The target was a glyoxalase-like domain-containing protein from Actinomycetes.

Target sequence: MRISGHKVRVREADVALRWTWLVVDSVAPVPLARFWADVFGVEPEQDDDGDWTVAVPDSSVQLLFTAVPESKTLKNRLHLDLSPSSPEEQAAEVERLIGLGATRADVGQTGEESWVVLADPSGNEFCVLSGRD

Starting nanobody, numbered sequentially along the chain: EVQLVESGGGLVQPGGSLRLSCAASGFTFGSRKMSWVRQAPGKGLEWIGRIDKFGRKYYNPSLESLVTISRDNSKNTLYLQMNSLRAEDTATYYCARTSGADVDELGYIDYWGQGTTVTVSS

A model of the two together, with the target as the first chain:
Amino acid sequence: MRISGHKVRVREADVALRWTWLVVDSVAPVPLARFWADVFGVEPEQDDDGDWTVAVPDSSVQLLFTAVPESKTLKNRLHLDLSPSSPEEQAAEVERLIGLGATRADVGQTGEESWVVLADPSGNEFCVLSGRD
Amino acid sequence: EVQLVESGGGLVQPGGSLRLSCAASGFTFGSRKMSWVRQAPGKGLEWIGRIDKFGRKYYNPSLESLVTISRDNSKNTLYLQMNSLRAEDTATYYCARTSGADVDELGYIDYWGQGTTVTVSS
């Protein structure tokens, strides 16, 4: 009994909002959902509306993948930061994600940073952190 | 039982405007994608547009300037506003419930209404 007894990180007991979905639009949402399912090591699920969801491990939040007609044209203003279990696993995880269909992305980094910037198959930028985070 | 009932059709003069309604029942309307489709006499189906559960709208590019889709989830009602109507807009207009993960103009439609007829004539 150690987590629920510490409420110092929540000032109000009854917050009215819950984070339910991070909605990810794509012209090709099915393969994108497959990519993120493989990133997190889960199976994607299809809802009654026919959209695909991917559970985020250790979180109540799900990714919801929806079809849109427009392609991405600008850098995203929000991105995911993913931490490996340890710093020693960062390079292996980056190579695993590239094997799943991610690509390296250039958003102005110099190469001296501890994190790696990738893009998913739909071009959404995200980071793999150093594991010291 | 899922039901979709269109209304608001009728005779309208060229250049006129018309708003169609679709009353939905038998399912959680606010959680579903909805579409409008039309069929002119003797022609095939023509997709007009889709609205998702977030209220985002996607239109047939050839019709985008003429139509607006909206929904009122508190009334379980889908709407189609049509402006600057022309004789070629004469058709039966169908409310449809859409399902599927792919972007497809006619999509996977699992339920149709019976349609409401719009006639644009002098």

All structures and outcomes described here were computed, and none was verified by experiment.

The first variant introduced K33L+F54L into the starting template. In CDR1, K33 had formed salt bridges with target D49 and D51 and hydrogen bonds with D49, while F54 in CDR2 had rested on target W21, V23 and L64. The variant was a far poorer predicted binder. It could not be placed reliably on the target, possibly through loss of the charge pairing, the aromatic packing or both.

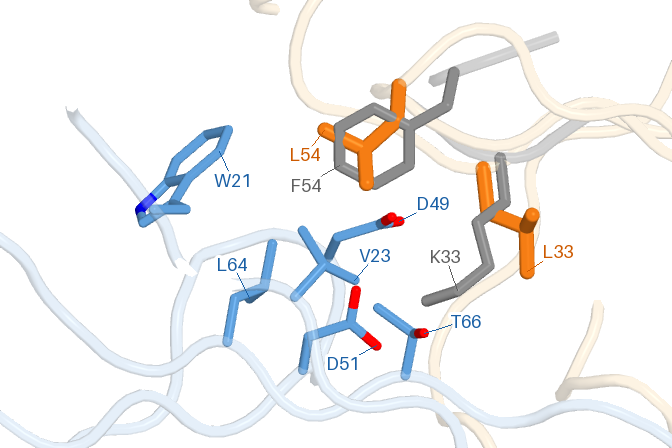
Binder mutations K33L+F54L, with old side chains in gray, new ones in orange, and target W21, V23, D49, D51, L64 and T66 in blue. In every panel, a dashed line is a polar contact in that particular model; only those that persist from model to model count as bonds in the text.

S31T+F54H altered a CDR1 serine that grazed target D49, along with the same phenylalanine. This pair was predicted to impair binding severely. No dependable binding mode emerged. A polar imidazole may have suited the hydrophobic patch poorly, although its effect was not separated from that of S31T.

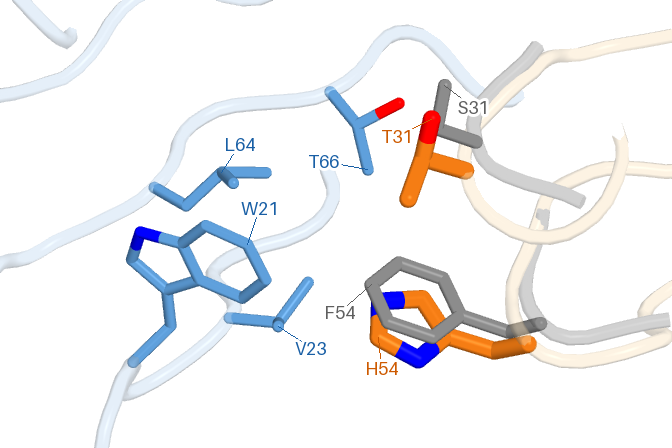
Binder mutations S31T+F54H with target W21, V23, L64 and T66.

In F54S+S99E, replacement of the ring on target W21, V23 and L64 accompanied a change at CDR3 residue S99, which had lightly contacted target D48, D49 and G50. The variant greatly underperformed the template in silico, and its position on the target was uncertain. Serine would cover little of the hydrophobic surface, and glutamate may have been repelled by the acidic loop.

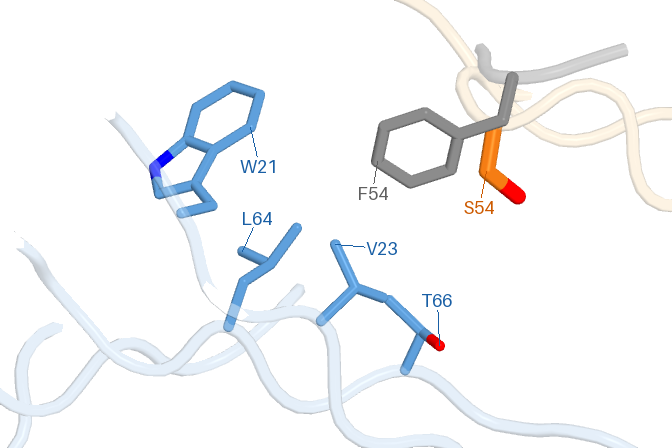
Binder mutation F54S, overlaid on the template's pose, with target W21, V23, L64 and T66.

S99H+Y108M changed the same serine beside the target's D48–G50 loop and a CDR3 tyrosine with no consistent target contact. The result was a better predicted binder and became the template. H99 hydrogen-bonded to the backbone of target D48 and lay against D49 and G50, whereas M108 gained no lasting contact. The closer fit to the loop plausibly outweighed the loss of binder V103's packing on target A67 and V68, though neither mutation was tested alone.

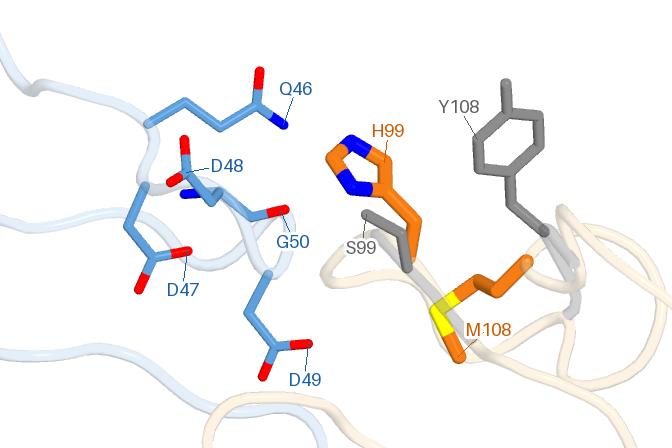
Binder mutations S99H+Y108M with target Q46, D47, D48, D49 and G50.

S31E+T98M replaced residues in CDR1 and CDR3 that each made only marginal contact with target D49. It was superior by the score, and both mutations were carried forward. M98 still only brushed target D49, and E31 brought a negative charge near target D48, which would ordinarily be unfavorable. The contacts did not explain the gain.

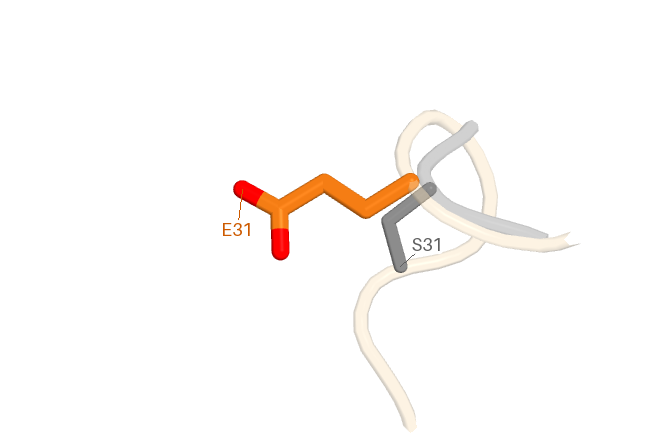
Binder mutation S31E, with no target residue near enough to be drawn.

R32H+K33S exchanged the adjacent basic residues of CDR1. R32 had paired with target D49 and hydrogen-bonded to the D48 backbone, and K33 had bridged target D49 and D51. The variant was expected to be a much weaker binder. No well-defined complex was obtained, probably because neither serine nor a largely neutral histidine could offset the clustered aspartates.

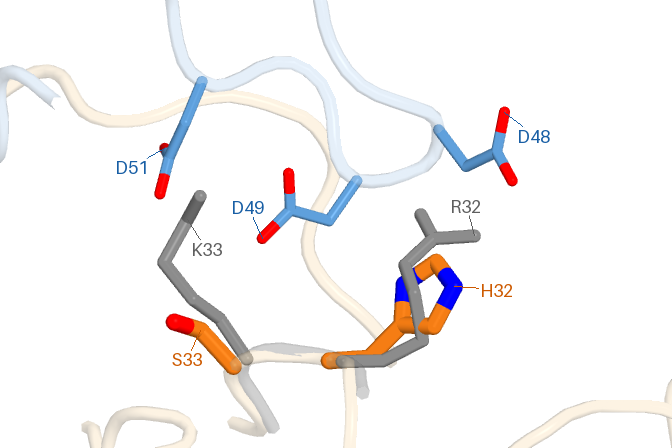
Binder mutations R32H+K33S with target D48, D49 and D51.

R32K+A101G changed the arginine on target D48 and D49 and a CDR3 alanine in glancing contact with target P29, V30, G50, D51, W52 and A67. By the score, it was far inferior to the template. K32 kept the hydrogen bond to target D48 and the packing on D49 but lost the salt bridge, while G101 made a main-chain hydrogen bond with target G50. Lysine may have lacked the geometry of arginine's guanidinium group, or glycine may have loosened CDR3.

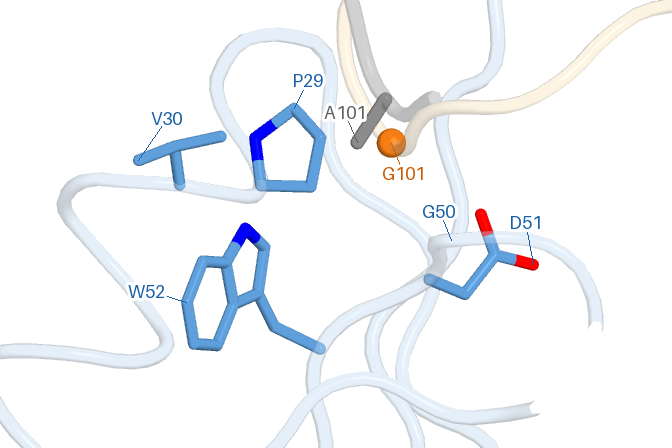
Binder mutation A101G with target P29, V30, G50, D51 and W52.

Y58W replaced a CDR2 tyrosine that lay against target V68 and P69. The mutation was predicted to improve binding and entered the template. W58 preserved both contacts and added a hydrogen bond to target E70. Because it was the only change, the gain belonged to this substitution, and likely arose because indole offers both a broad packing face and a hydrogen-bond donor.

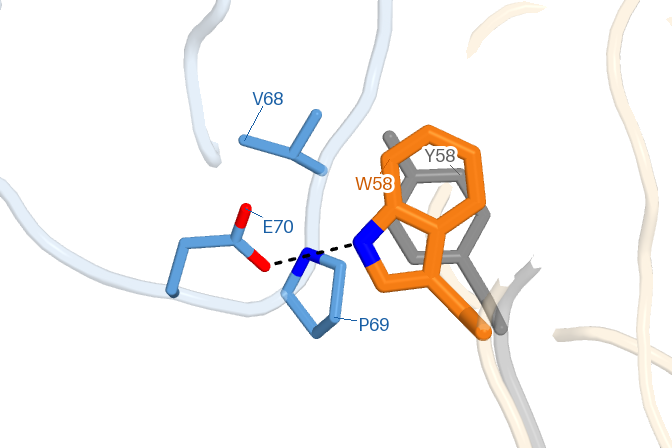
Binder mutation Y58W with target V68, P69 and E70.

R56K+G100A altered a CDR2 arginine salt-bridged to target D25 and a CDR3 glycine whose backbone hydrogen-bonded to that of target D49. In silico, the variant underperformed by a wide margin. Its contacts could not be assigned with confidence. The shorter lysine may have reached target D25 poorly, or the added methyl group may have hindered the close approach of the two backbones.

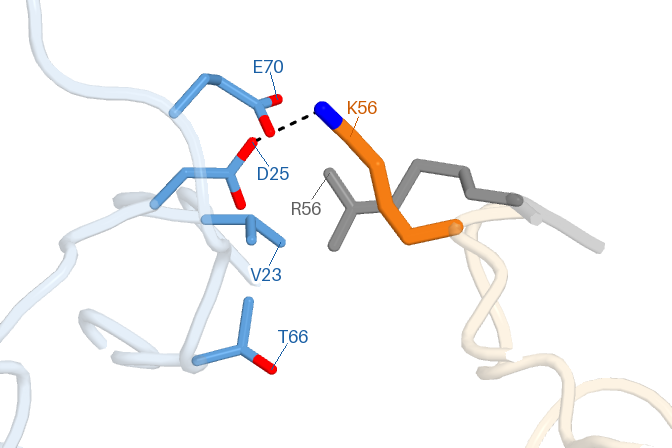
Binder mutation R56K with target V23, D25, T66 and E70.

R56Y changed only the arginine paired with target D25. It gave a much poorer predicted binder. Y56 found no stable partner, and binder R32 also lost its hydrogen bond and packing with target D48. The salt bridge, which a neutral tyrosine cannot form, may therefore have helped to orient the nanobody as a whole.

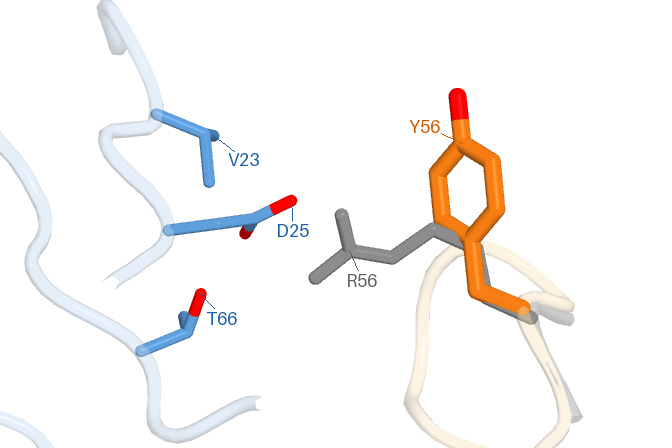
Binder mutation R56Y with target V23, D25 and T66.

F54R substituted arginine for the phenylalanine covering target W21, V23 and L64. The variant was expected to be a weaker binder. R54 only skimmed those residues, and neighboring binder K53 lost its packing on target W21 and its salt bridge with D49. A flexible, charged side chain apparently fitted this nonpolar surface less well than a phenyl ring. The penalty was milder than in the earlier F54 pairs, so their second mutations or their different template may have mattered too.

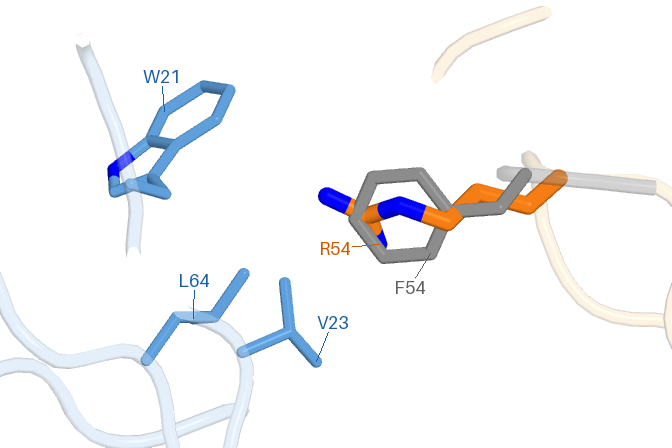
Binder mutation F54R with target W21, V23 and L64.

R50T+G100S changed binder R50, a CDR2 residue loosely touching target A67 and P69, and the glycine bonded to the target D49 backbone. The combination was predicted to impair binding greatly and yielded no reliable arrangement of the two proteins. As with G100A, a side chain at binder position 100 may have been hard to accommodate, but R50T could also have been responsible.

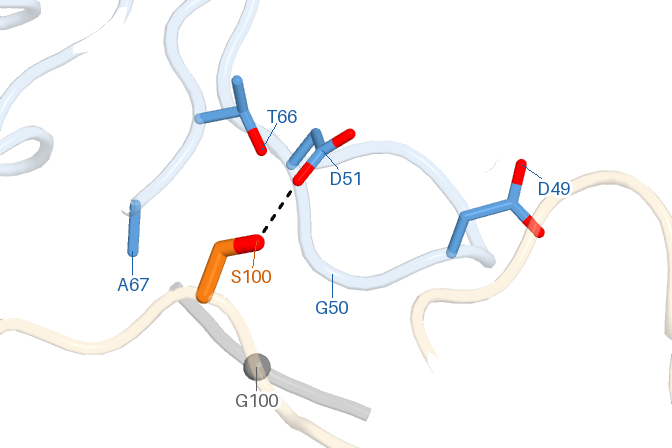
Binder mutation G100S with target D49, G50, D51, T66 and A67.

R32S+A101L replaced the arginine engaging target D48 and D49 and the alanine bordering target P29, V30 and W52. This variant was markedly inferior by the score, with no clear placement on the target. Serine could not supply the salt bridge, and leucine may have been too bulky for the space around the alanine.

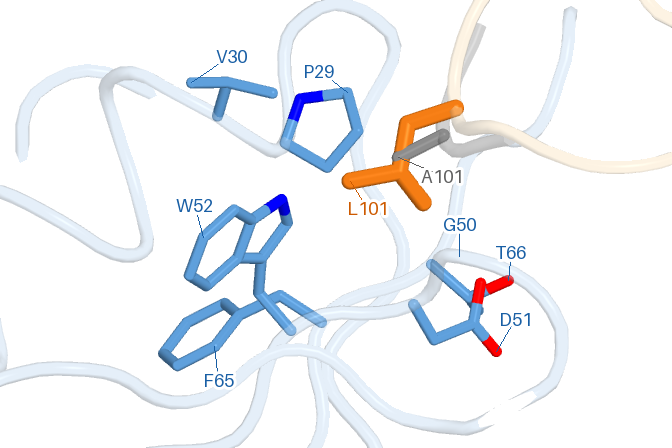
Binder mutation A101L with target P29, V30, G50, D51, W52, F65 and T66.

R32E acted alone on the arginine that packed against target D48 and D49 and paired with the latter. A far weaker binder was expected, and the complex could not be modelled with confidence. Reversing the charge most likely turned attraction to the acidic loop into repulsion.

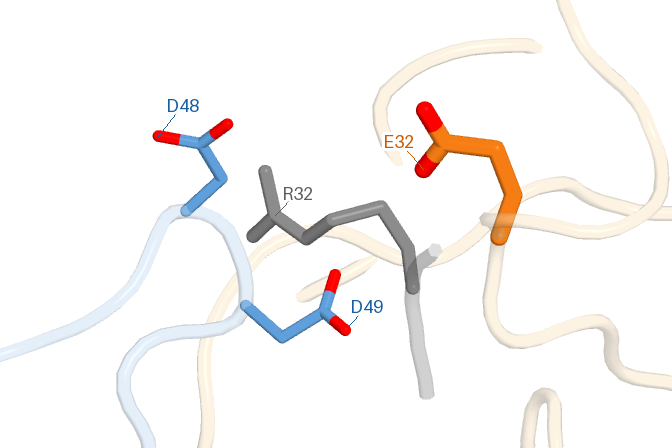
Binder mutation R32E with target D48 and D49.

R32K+R56Y changed the two arginines salt-bridged to target D49 and D25, respectively. It heavily underperformed the template in silico. No trustworthy binding geometry was found. Each mutation had lost its salt bridge in an earlier variant, so both attachment points were probably weakened here.

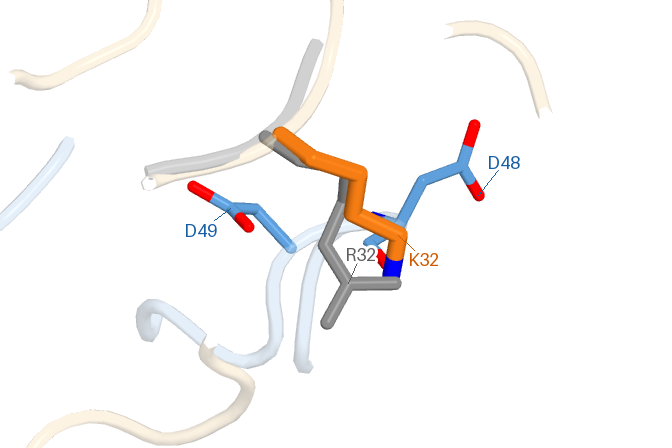
Binder mutation R32K with target D48 and D49.

The best design overall carried S31E+Y58W+T98M+S99H+Y108M. It was a far better predicted binder than the starting nanobody, although confidence in its modelled interface was only moderate.

Final sequence: EVQLVESGGGLVQPGGSLRLSCAASGFTFGERKMSWVRQAPGKGLEWIGRIDKFGRKWYNPSLESLVTISRDNSKNTLYLQMNSLRAEDTATYYCARMHGADVDELGMIDYWGQGTTVTVSS

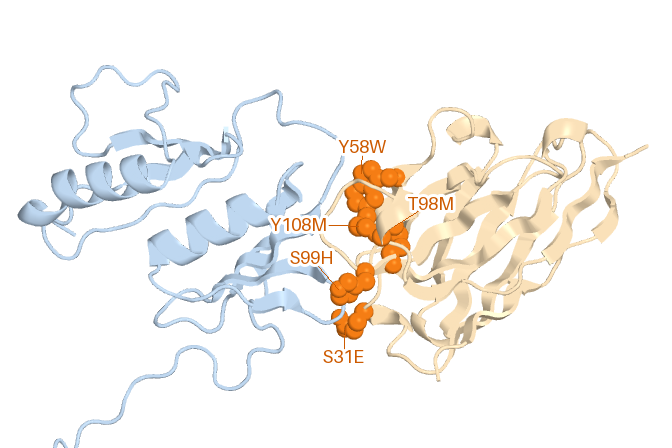
The final complex, with the target in pale blue, the binder in pale orange and side chains that differ from the start as orange spheres.

For this target, the predictions favored a binder that met the aspartates with positive charge and the nonpolar surfaces with aromatic rings. Binder R32, K33 and K53 engaged the acidic stretch from target D47 to D51, and binder R56 paired with target D25. Arginine was preferred at binder positions 32 and 56, though lysine was tried at each only alongside another mutation. Phenylalanine at binder position 54 best suited target W21, V23 and L64, while tryptophan at 58 covered target V68 and P69 and reached E70. Binder H99 and G100 hydrogen-bonded to the backbone of the acidic loop, and binder V103 added packing on target V68.

The predictions argued against reversing the charge of binder R32, removing that of R56, or placing a charge at position 54. Less directly, the paired mutations argued for retaining binder K33, G100 and A101, and for histidine rather than glutamate at position 99. Acidic residues were not excluded everywhere, since binder E31 was tolerated at the edge of the interface.